The target is the dinitrogenase iron-molybdenum cofactor biosynthesis protein from Bacillota.

Target sequence: MLIAVSAFGKNQDSEVNPRLGRCEYFVLYDTDTDKYSSIDNTGRFSQGAAGIATASLLSNQKVQVVITGNIGPNAYTALEAAGIEVFTGAKGTAQDVIKDYQKDLLSKANAPNVGPHGR

Starting nanobody, numbered sequentially along its chain: QVQLVESGGALVQPGGSLRLSCAASGFIFGIILARWYRQAPGKEREWVAGMNYEKDKTSYEDSVKGRFTISRDDARNTVYLQMNSLKPEDTAVYYCNVINADNYWGQGTQVTVSS

This is the structural model for those sequences.
């Protein structure tokens, strides 16, 4: 299973970026191989649609789970439609929050927790 | 700014018990998650235990499961780690981490288990 973390950097020790649509990178963790990788969030440049563009990027990478701080309504709707589970309120490094997820210590999002554009 | 202070670390014999405390210098509201980590000399920091406040869920690293218990006292704004059946491999500096809108770390407390 492929897990994505919204992050400021490319590495497993990079800090979680709380902004899903505007984060610089996604740190990816493959639970089957126990390996980390990363992708550049090219969706962050989209005017007014960063959340939707980001969800498309993650869907194309076959991400099944996203860990982030906050999620807006457009990103939430797009990720839900793509069948991607979202976990919010994450803080620490990518490695820390992936551990929290695997130990069932994160809360699954069932609604957006910020307004459009993170308001 | 609020700081966390761990206490209760000591030298104990194998099979012994310790209770670690993690207290805030002020009150921390809206805690989401508390975590305990440990770091032995020359090793990477290791996650030990966690507690999600909303779900009231605790989880443990496999090597400490059944021996360690994370708990809290909301009135004292304090997190605990009860450590039983201590082994030499539990020797480390133990760190407390508490998360709300902010991310708080303590400076650590030394636990030494020696025969």
């Amino acid at each position: 299973m492929l897990i994505a973390v919204s992050a400021f950097g490319k590495n497993q020790d990079s800090e979680v970026n709380p902004r899903l649509g505007r984060c610089e990178y996604f740190v990816l963790y493959d639970t089957d191989t126990d390996k980390y990788s990363s992708i550049d969030n090219t969706g962050r440049f989209s005017q007014g649609a960063a959340g939707i563009a980001t969800a498309s990027l993650l869907s194309n990478q076959k991400v099944q789970v996203v860990i982030t701080g906050n999620i807006g309504p457009n990103a939430y709707t797009a990720l839900e439609a793509a069948g991607i589970e979202v976990f919010t309120g994450a803080k620490g490094t990518a490695q820390d929050v992936i551990k929290d997820y695997q130990k069932d210590l994160l809360s699954k999002a069932n609604a957006p927790n910020v307004g459009p554009h993170g308001r | 700014q609020v700081q966390l202070v761990e206490s209760g670390g000591a030298l104990v014999q194998p099979g012994g018990s310790l209770r670690l405390s993690c207290a805030a210098s002020g009150f921390i509201f809206g805690i989401i998650l508390a975590r305990w980590y440990r770091q032995a000399p020359g090793k990477e920091r290791e996650w030990v235990a966690g507690m999600n406040y909303e779900k009231d869920k605790t989880s443990y690293e496999d090597s400490v499961k059944g021996r360690f218990t994370i708990s809290r006292d909301d009135a004292r704004n304090t997190v605990y780690l009860q450590m039983n059946s201590l082994k030499p491999e539990d020797t480390a500096v133990y760190y407390c981490n508490v998360i709300n809108a902010d991310n708080y770390w303590g400076q650590g407390t030394q636990v030494t288990v020696s025969s």

All structures and changes in binding described here are computed predictions, not measurements.

## Step 1: Position 35

What happens when R35Y puts an aromatic ring in place of a positive charge in the binder's CDR1?

Prediction: Affinity falls sharply, and no reliable binding pose emerges. Arg35 forms a salt bridge with target Asp100 and a hydrogen bond to the backbone of target Lys91. Tyrosine cannot supply the charge and probably misses the backbone too, so the starting design remains the running best.

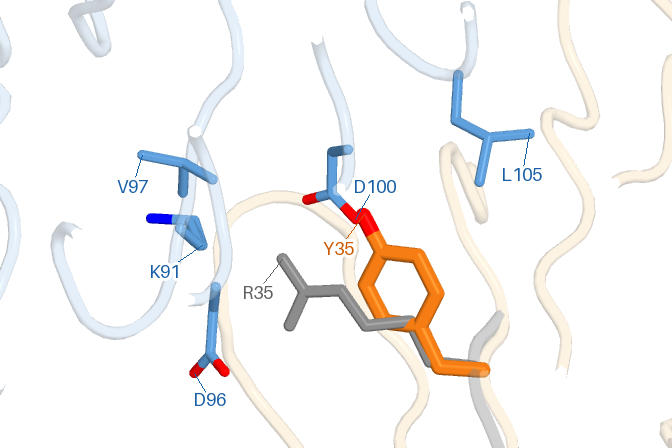
R35Y overlaid on the earlier pose, with the old side chain gray, the new one orange, and target Lys91, Asp96, Val97, Asp100 and Leu105 blue. Each close-up shows one of several predicted models, with close polar atoms joined by dashes; the text goes by what most predictions agree on, which may be fewer bonds.

## Step 2: Position 103

Does N103Q, which lengthens a CDR3 side chain by one carbon, make a difference?

Prediction: Computed affinity rises. The binder's asparagine only grazes target Lys91 and Gly92, whereas glutamine rests against Lys91. The extra reach probably lets it lie along the long lysine side chain without adding charge. N103Q is carried forward.

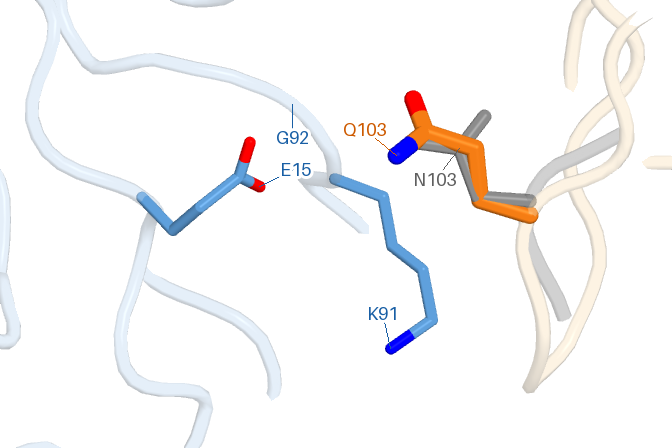
N103Q beside target Glu15, Lys91 and Gly92.

## Step 3: Positions 35 and 59

How does the binder fare with R35G in CDR1 and S59L in CDR2?

Prediction: Expected affinity falls steeply, with no dependable model of the complex. Glycine removes the side chain that reaches target Asp100 and Lys91. Leucine lacks the hydroxyl of Ser59, a residue that hydrogen-bonds to the backbone of target Lys103. Either loss could be responsible, and both edits are dropped.

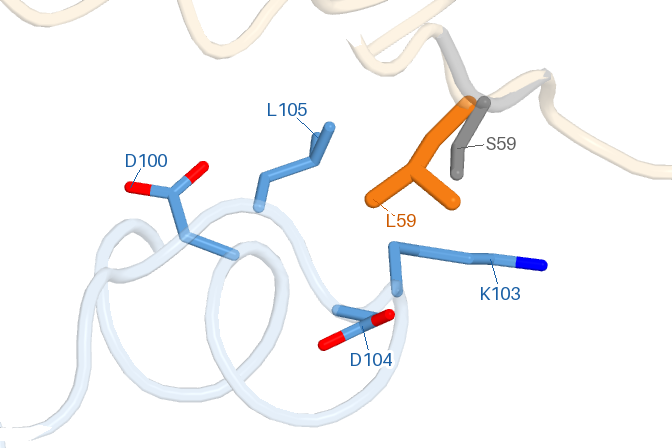
S59L placed on the earlier pose, near target Asp100, Lys103, Asp104 and Leu105.

## Step 4: Positions 58 and 102

What about T58N in CDR2 together with D102T in CDR3?

Prediction: Modelled affinity falls. Before and after, binder position 58 only brushes target Leu105, and position 102 only brushes target Lys91. Binder Asp62 even gains a salt bridge to target Lys103, so the contacts do not explain the decline. Neither edit is kept.

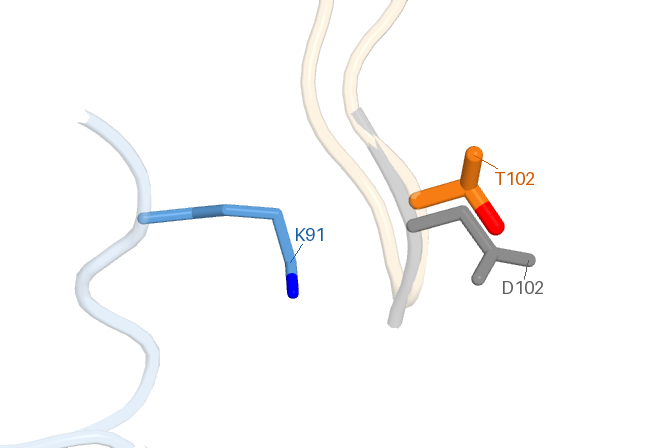
D102T next to target Lys91.

## Step 5: Positions 59 and 101

Suppose CDR2 takes S59V and CDR3 takes A101P: what follows?

Prediction: There is a large fall in expected affinity, and the pose is uncertain. Valine puts a branched, nonpolar group where serine meets the backbone of target Lys103. Proline restricts the loop and lacks an amide hydrogen, which may disrupt the bond from Ala101's backbone to target Lys91. The effects cannot be separated, and the running best stands.

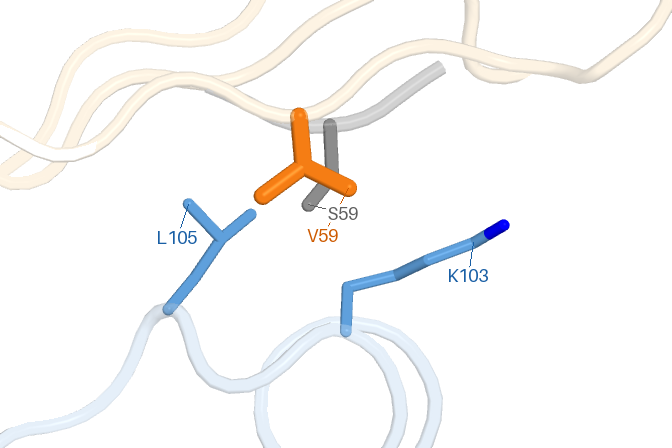
S59V with target Lys103 and Leu105.

## Step 6: Positions 32, 56 and 102

Which way does affinity move with I32Y, D56G and D102S, one edit in each CDR?

Prediction: It rises in the model. Binder Ile32 scarcely reaches target Gly89, but Tyr32 lies against Gly89, Leu106 and Ser107 and hydrogen-bonds to the backbones of Thr88 and Ser107. Binder position 56 still has no lasting contact, and 102 stays marginal. Elsewhere, binder Asp62 gains its salt bridge to target Lys103, while binder Leu33 loses its packing against target Leu105.

Tyrosine's broad ring and polar tip offer the likeliest explanation, though that edit is not tested alone. All three edits enter the running best.

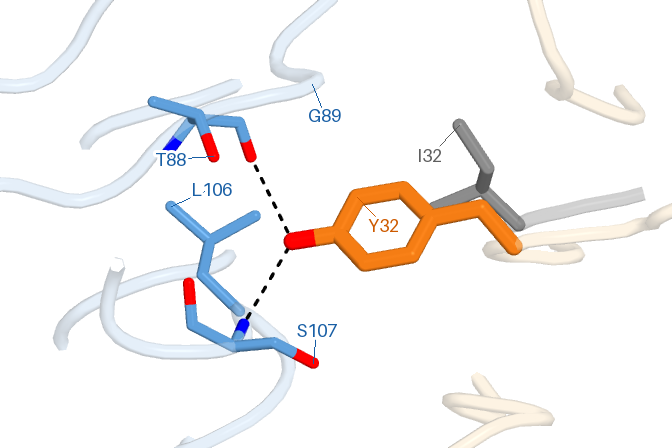
I32Y among target Thr88, Gly89, Leu106 and Ser107.

## Step 7: Positions 32, 59 and 102

What comes of combining Y32N, S59H and S102A across the three loops?

Prediction: Affinity is predicted to fall a long way, and the binder finds no convincing pose. Asparagine is probably too short to span target Thr88 and Ser107 as tyrosine does, while histidine may crowd target Lys103 and Leu105. Binder Ser102 has little contact to lose. The combination is discarded.

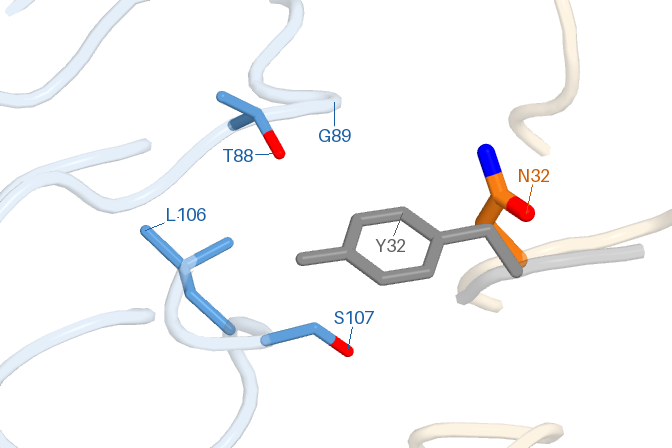
Y32N with target Thr88, Gly89, Leu106 and Ser107.

## Step 8: Positions 59 and 99

How do S59Q in CDR2 and I99D in CDR3 change the picture?

Prediction: Computed affinity falls heavily, leaving no trustworthy pose. Binder Ile99 packs against target Lys91. Aspartate might seem a natural partner for lysine, but this contact may depend on nonpolar surface. Glutamine may also be too long for serine's place beside target Lys103. Neither edit goes forward.

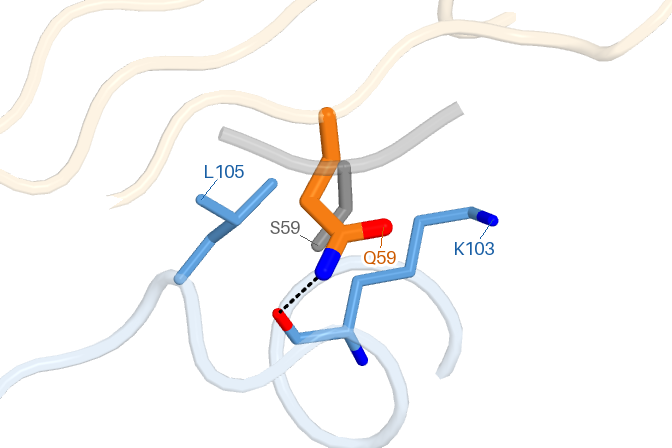
S59Q near target Lys103 and Leu105.

## Step 9: Positions 32, 50 and 58

What would you expect from Y32S in CDR1, with G50L and T58D in CDR2?

Prediction: Modelled affinity falls far, and the binder cannot be placed with confidence. Serine gives up the ring that covers target Gly89, Leu106 and Ser107. Binder Gly50 and Thr58 lie at the edge of target Leu105, where added bulk or charge may fit poorly. Any of these could contribute, and none is retained.

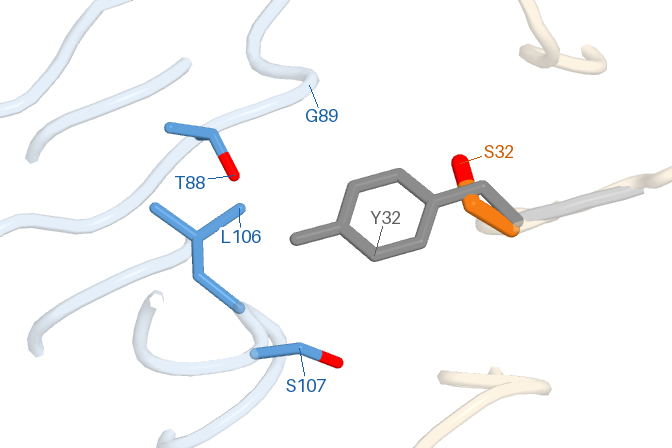
Y32S superimposed on the earlier pose, with target Thr88, Gly89, Leu106 and Ser107.

## Step 10: Position 101

Does adding a positive charge to CDR3 through A101K matter?

Prediction: Expected affinity holds about steady. This residue hydrogen-bonds to target Lys91 through its own backbone, and lysine keeps that bond, which probably explains the tolerance. Binder Leu33 regains its packing against target Leu105 without evident benefit. The running best keeps Ala101.

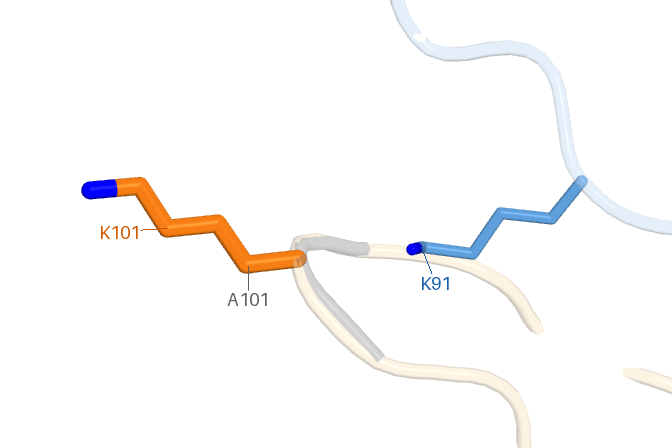
A101K beside target Lys91.

## Step 11: Position 30

What does G30N do by giving a CDR1 glycine a polar side chain?

Prediction: Computed affinity is essentially unchanged. Neither residue makes sustained contact with the target, so there seems little to gain or lose. Gly30 stays.

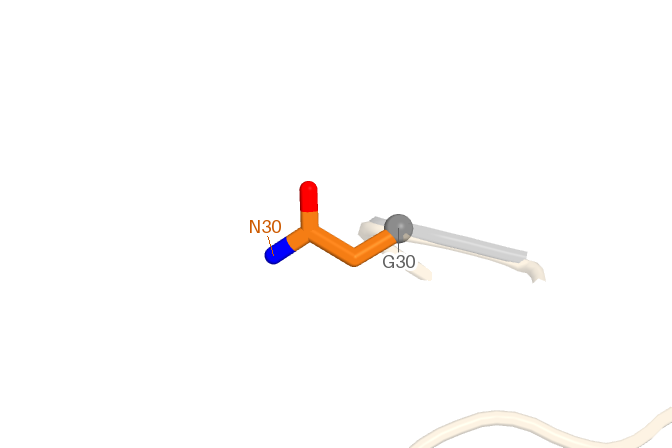
G30N, with no target residue near enough to draw.

## Step 12: Positions 33 and 54

How does the interface respond to two shorter side chains, L33V in CDR1 and E54T in CDR2?

Prediction: Affinity falls sharply in the model, with no reliable pose. Binder Glu54 hydrogen-bonds to target Ser107, which threonine may not reach. Binder Leu33 only skims target Asp100 and Leu105, though it might help shape its own loop. The cause is unresolved, and both edits are dropped.

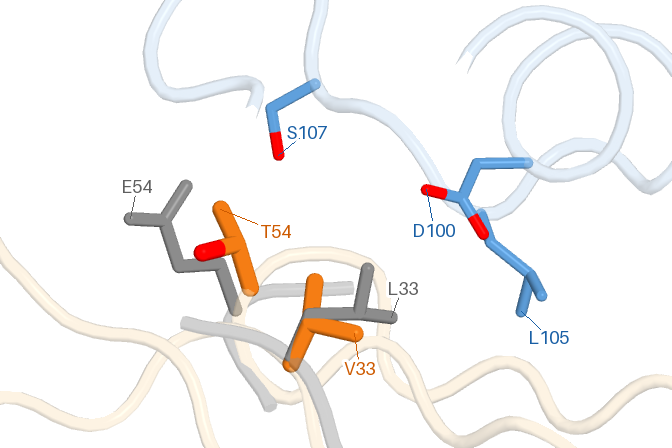
L33V and E54T overlaid on the earlier pose, with target Asp100, Leu105 and Ser107.

## Step 13: Position 59

What does the CDR2 edit S59L do on its own?

Prediction: A steep fall in modelled affinity follows, and the pose becomes uncertain. Ser59 fits against target Lys103 and Leu105 while bonding to the Lys103 backbone, and leucine is probably too bulky and nonpolar for that spot. This edit could therefore account for step 3, without showing that R35G is harmless. Serine remains.

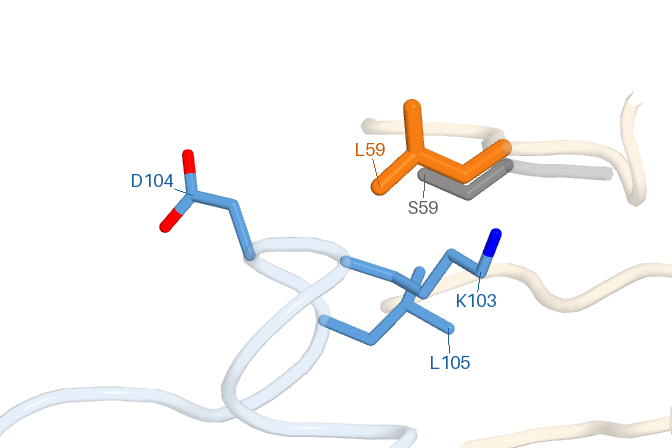
S59L alongside target Lys103, Asp104 and Leu105.

## Step 14: Positions 35, 55 and 102

Where does R35Y lead when joined by K55R in CDR2 and S102D in CDR3?

Prediction: Expected affinity falls greatly, and no credible pose appears. As in step 1, the binder loses the arginine that pairs with target Asp100, which may be explanation enough. Binder Lys55 forms a salt bridge with target Asp104 and bonds to the backbones of Asp104 and Leu106. Whether arginine could do the same is unknown, as is the effect at the peripheral position 102. The running best is unchanged.

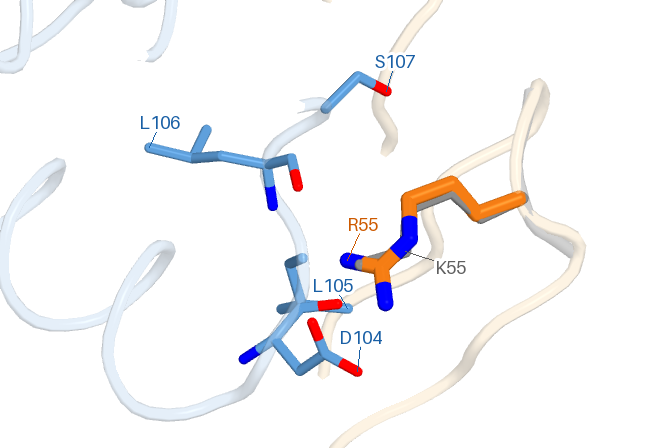
K55R placed on the earlier pose, with target Asp104, Leu105, Leu106 and Ser107.

## Step 15: Positions 51 and 59

What happens when CDR2 takes both M51Y and S59D?

Prediction: Computed affinity stays about level. Binder position 51 still only grazes target Leu105. Asp59 loses serine's hydrogen bond but stays against target Lys103 and Leu105, suggesting that a compact polar residue can serve without that bond. In the framework, Trp47 gains a hydrogen bond to target Asp100 while Arg45 loses its salt bridge to target Asp96, so gains and losses may cancel. Neither edit is adopted.

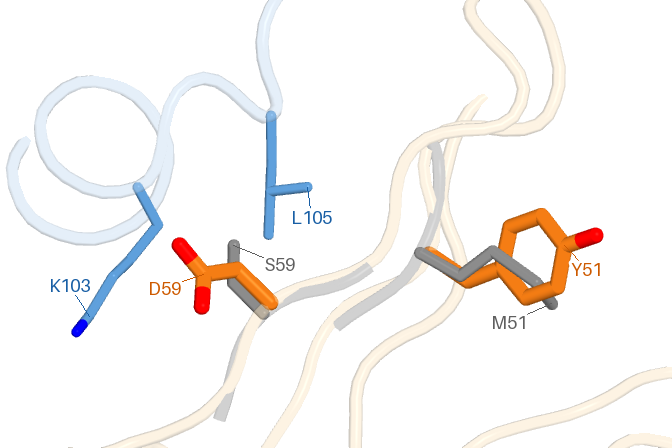
S59D and M51Y with target Lys103 and Leu105.

## Step 16: Position 52

What is the effect of N52G, which removes an amide side chain from CDR2?

Prediction: Modelled affinity falls a great deal. Asn52 rests against target Leu105 and hydrogen-bonds to its backbone and to Ser107, whereas glycine hardly meets Leu105. Binder Lys55 also loses its bond to the target Asp104 backbone, and binder Asp62 its bridge to target Lys103, so asparagine may position the surrounding loop. Renewed packing of binder Leu33 against Leu105 does not compensate, and Asn52 stays.

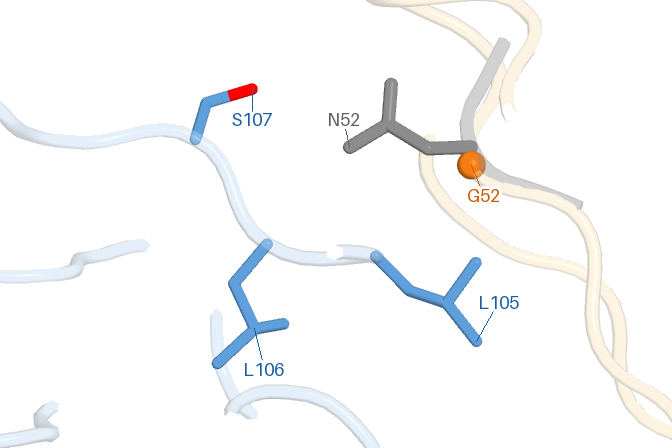
N52G near target Leu105, Leu106 and Ser107.

## Step 17: Positions 29 and 102

Do F29S in CDR1 and S102G in CDR3 shift the balance?

Prediction: Affinity is predicted to rise, though the contacts do not show why. Binder position 29 has no persistent target contact in either form, and position 102 still just brushes target Lys91. A change in loop shape or flexibility is possible, but neither edit can be credited alone. Both join the running best.

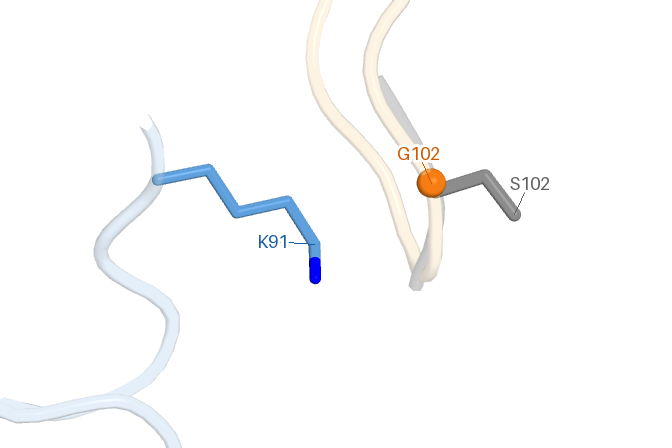
S102G next to target Lys91.

## Step 18: Positions 32, 102 and 103

What results from Y32I in CDR1, with G102S and Q103E in CDR3?

Prediction: Computed affinity falls. Isoleucine trades tyrosine's hydrogen bonds and packing for a faint touch on target Gly89. Binder Glu103 still lies against target Lys91 but brings a negative charge near target Glu15, and binder Asp62 loses its salt bridge. Position 102 remains marginal. Lost contacts and repulsion are both plausible causes, and none of these edits is kept.

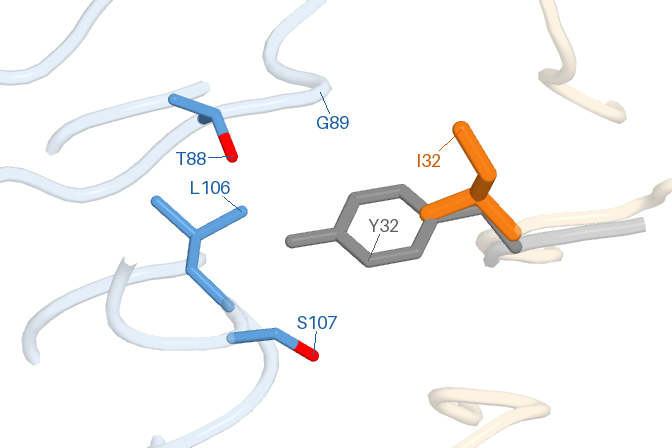
Y32I with target Thr88, Gly89, Leu106 and Ser107.

## What this target wants

The best design overall comes from step 17. It carries F29S, I32Y, D56G, D102G and N103Q relative to the start, with far higher predicted affinity and a confidently modelled interface.

Final sequence: QVQLVESGGALVQPGGSLRLSCAASGFISGIYLARWYRQAPGKEREWVAGMNYEKGKTSYEDSVKGRFTISRDDARNTVYLQMNSLKPEDTAVYYCNVINAGQYWGQGTQVTVSS

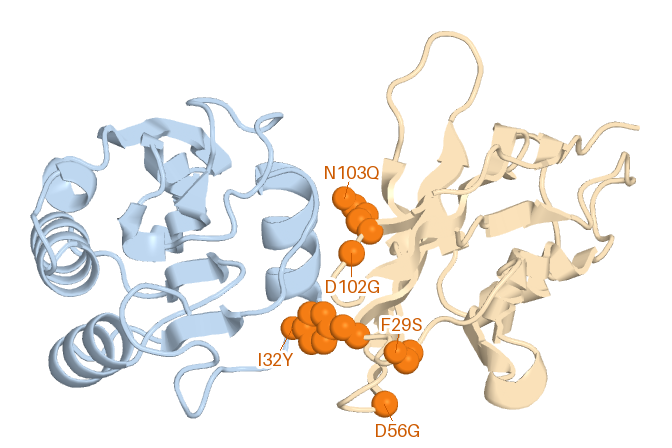
The whole final complex, with the target pale blue, the binder pale orange and side chains that differ from the start as orange spheres.

The predictions favor a binder that hydrogen-bonds to the target's exposed backbone and packs closely around it, especially from Lys103 to Ser107. On the binder, that means an aromatic ring with a polar tip at Tyr32, an amide at Asn52 and a compact polar residue at position 59, preferably serine or perhaps aspartate. Glu54 adds a hydrogen bond to target Ser107.

The favored design also matches charges. Binder Arg35, Arg45 and Lys55 meet target Asp100, Asp96 and Asp104 respectively, and binder Asp62 meets target Lys103, although only Arg35 among these is edited alone. In the framework, Tyr37 bonds to target Asp96, and Trp47 covers target Lys99, Lys103 and Leu105. CDR3 holds target Lys91 with nonpolar Ile99, the backbone of Ala101 and long, neutral Gln103.

The predictions argue most clearly against tyrosine at binder position 35, glycine at 52 and leucine at 59. With less certainty, because the edits come in groups, they disfavor smaller residues at 32, valine or large side chains at 59, proline at 101 and negative charge at 99 or 103.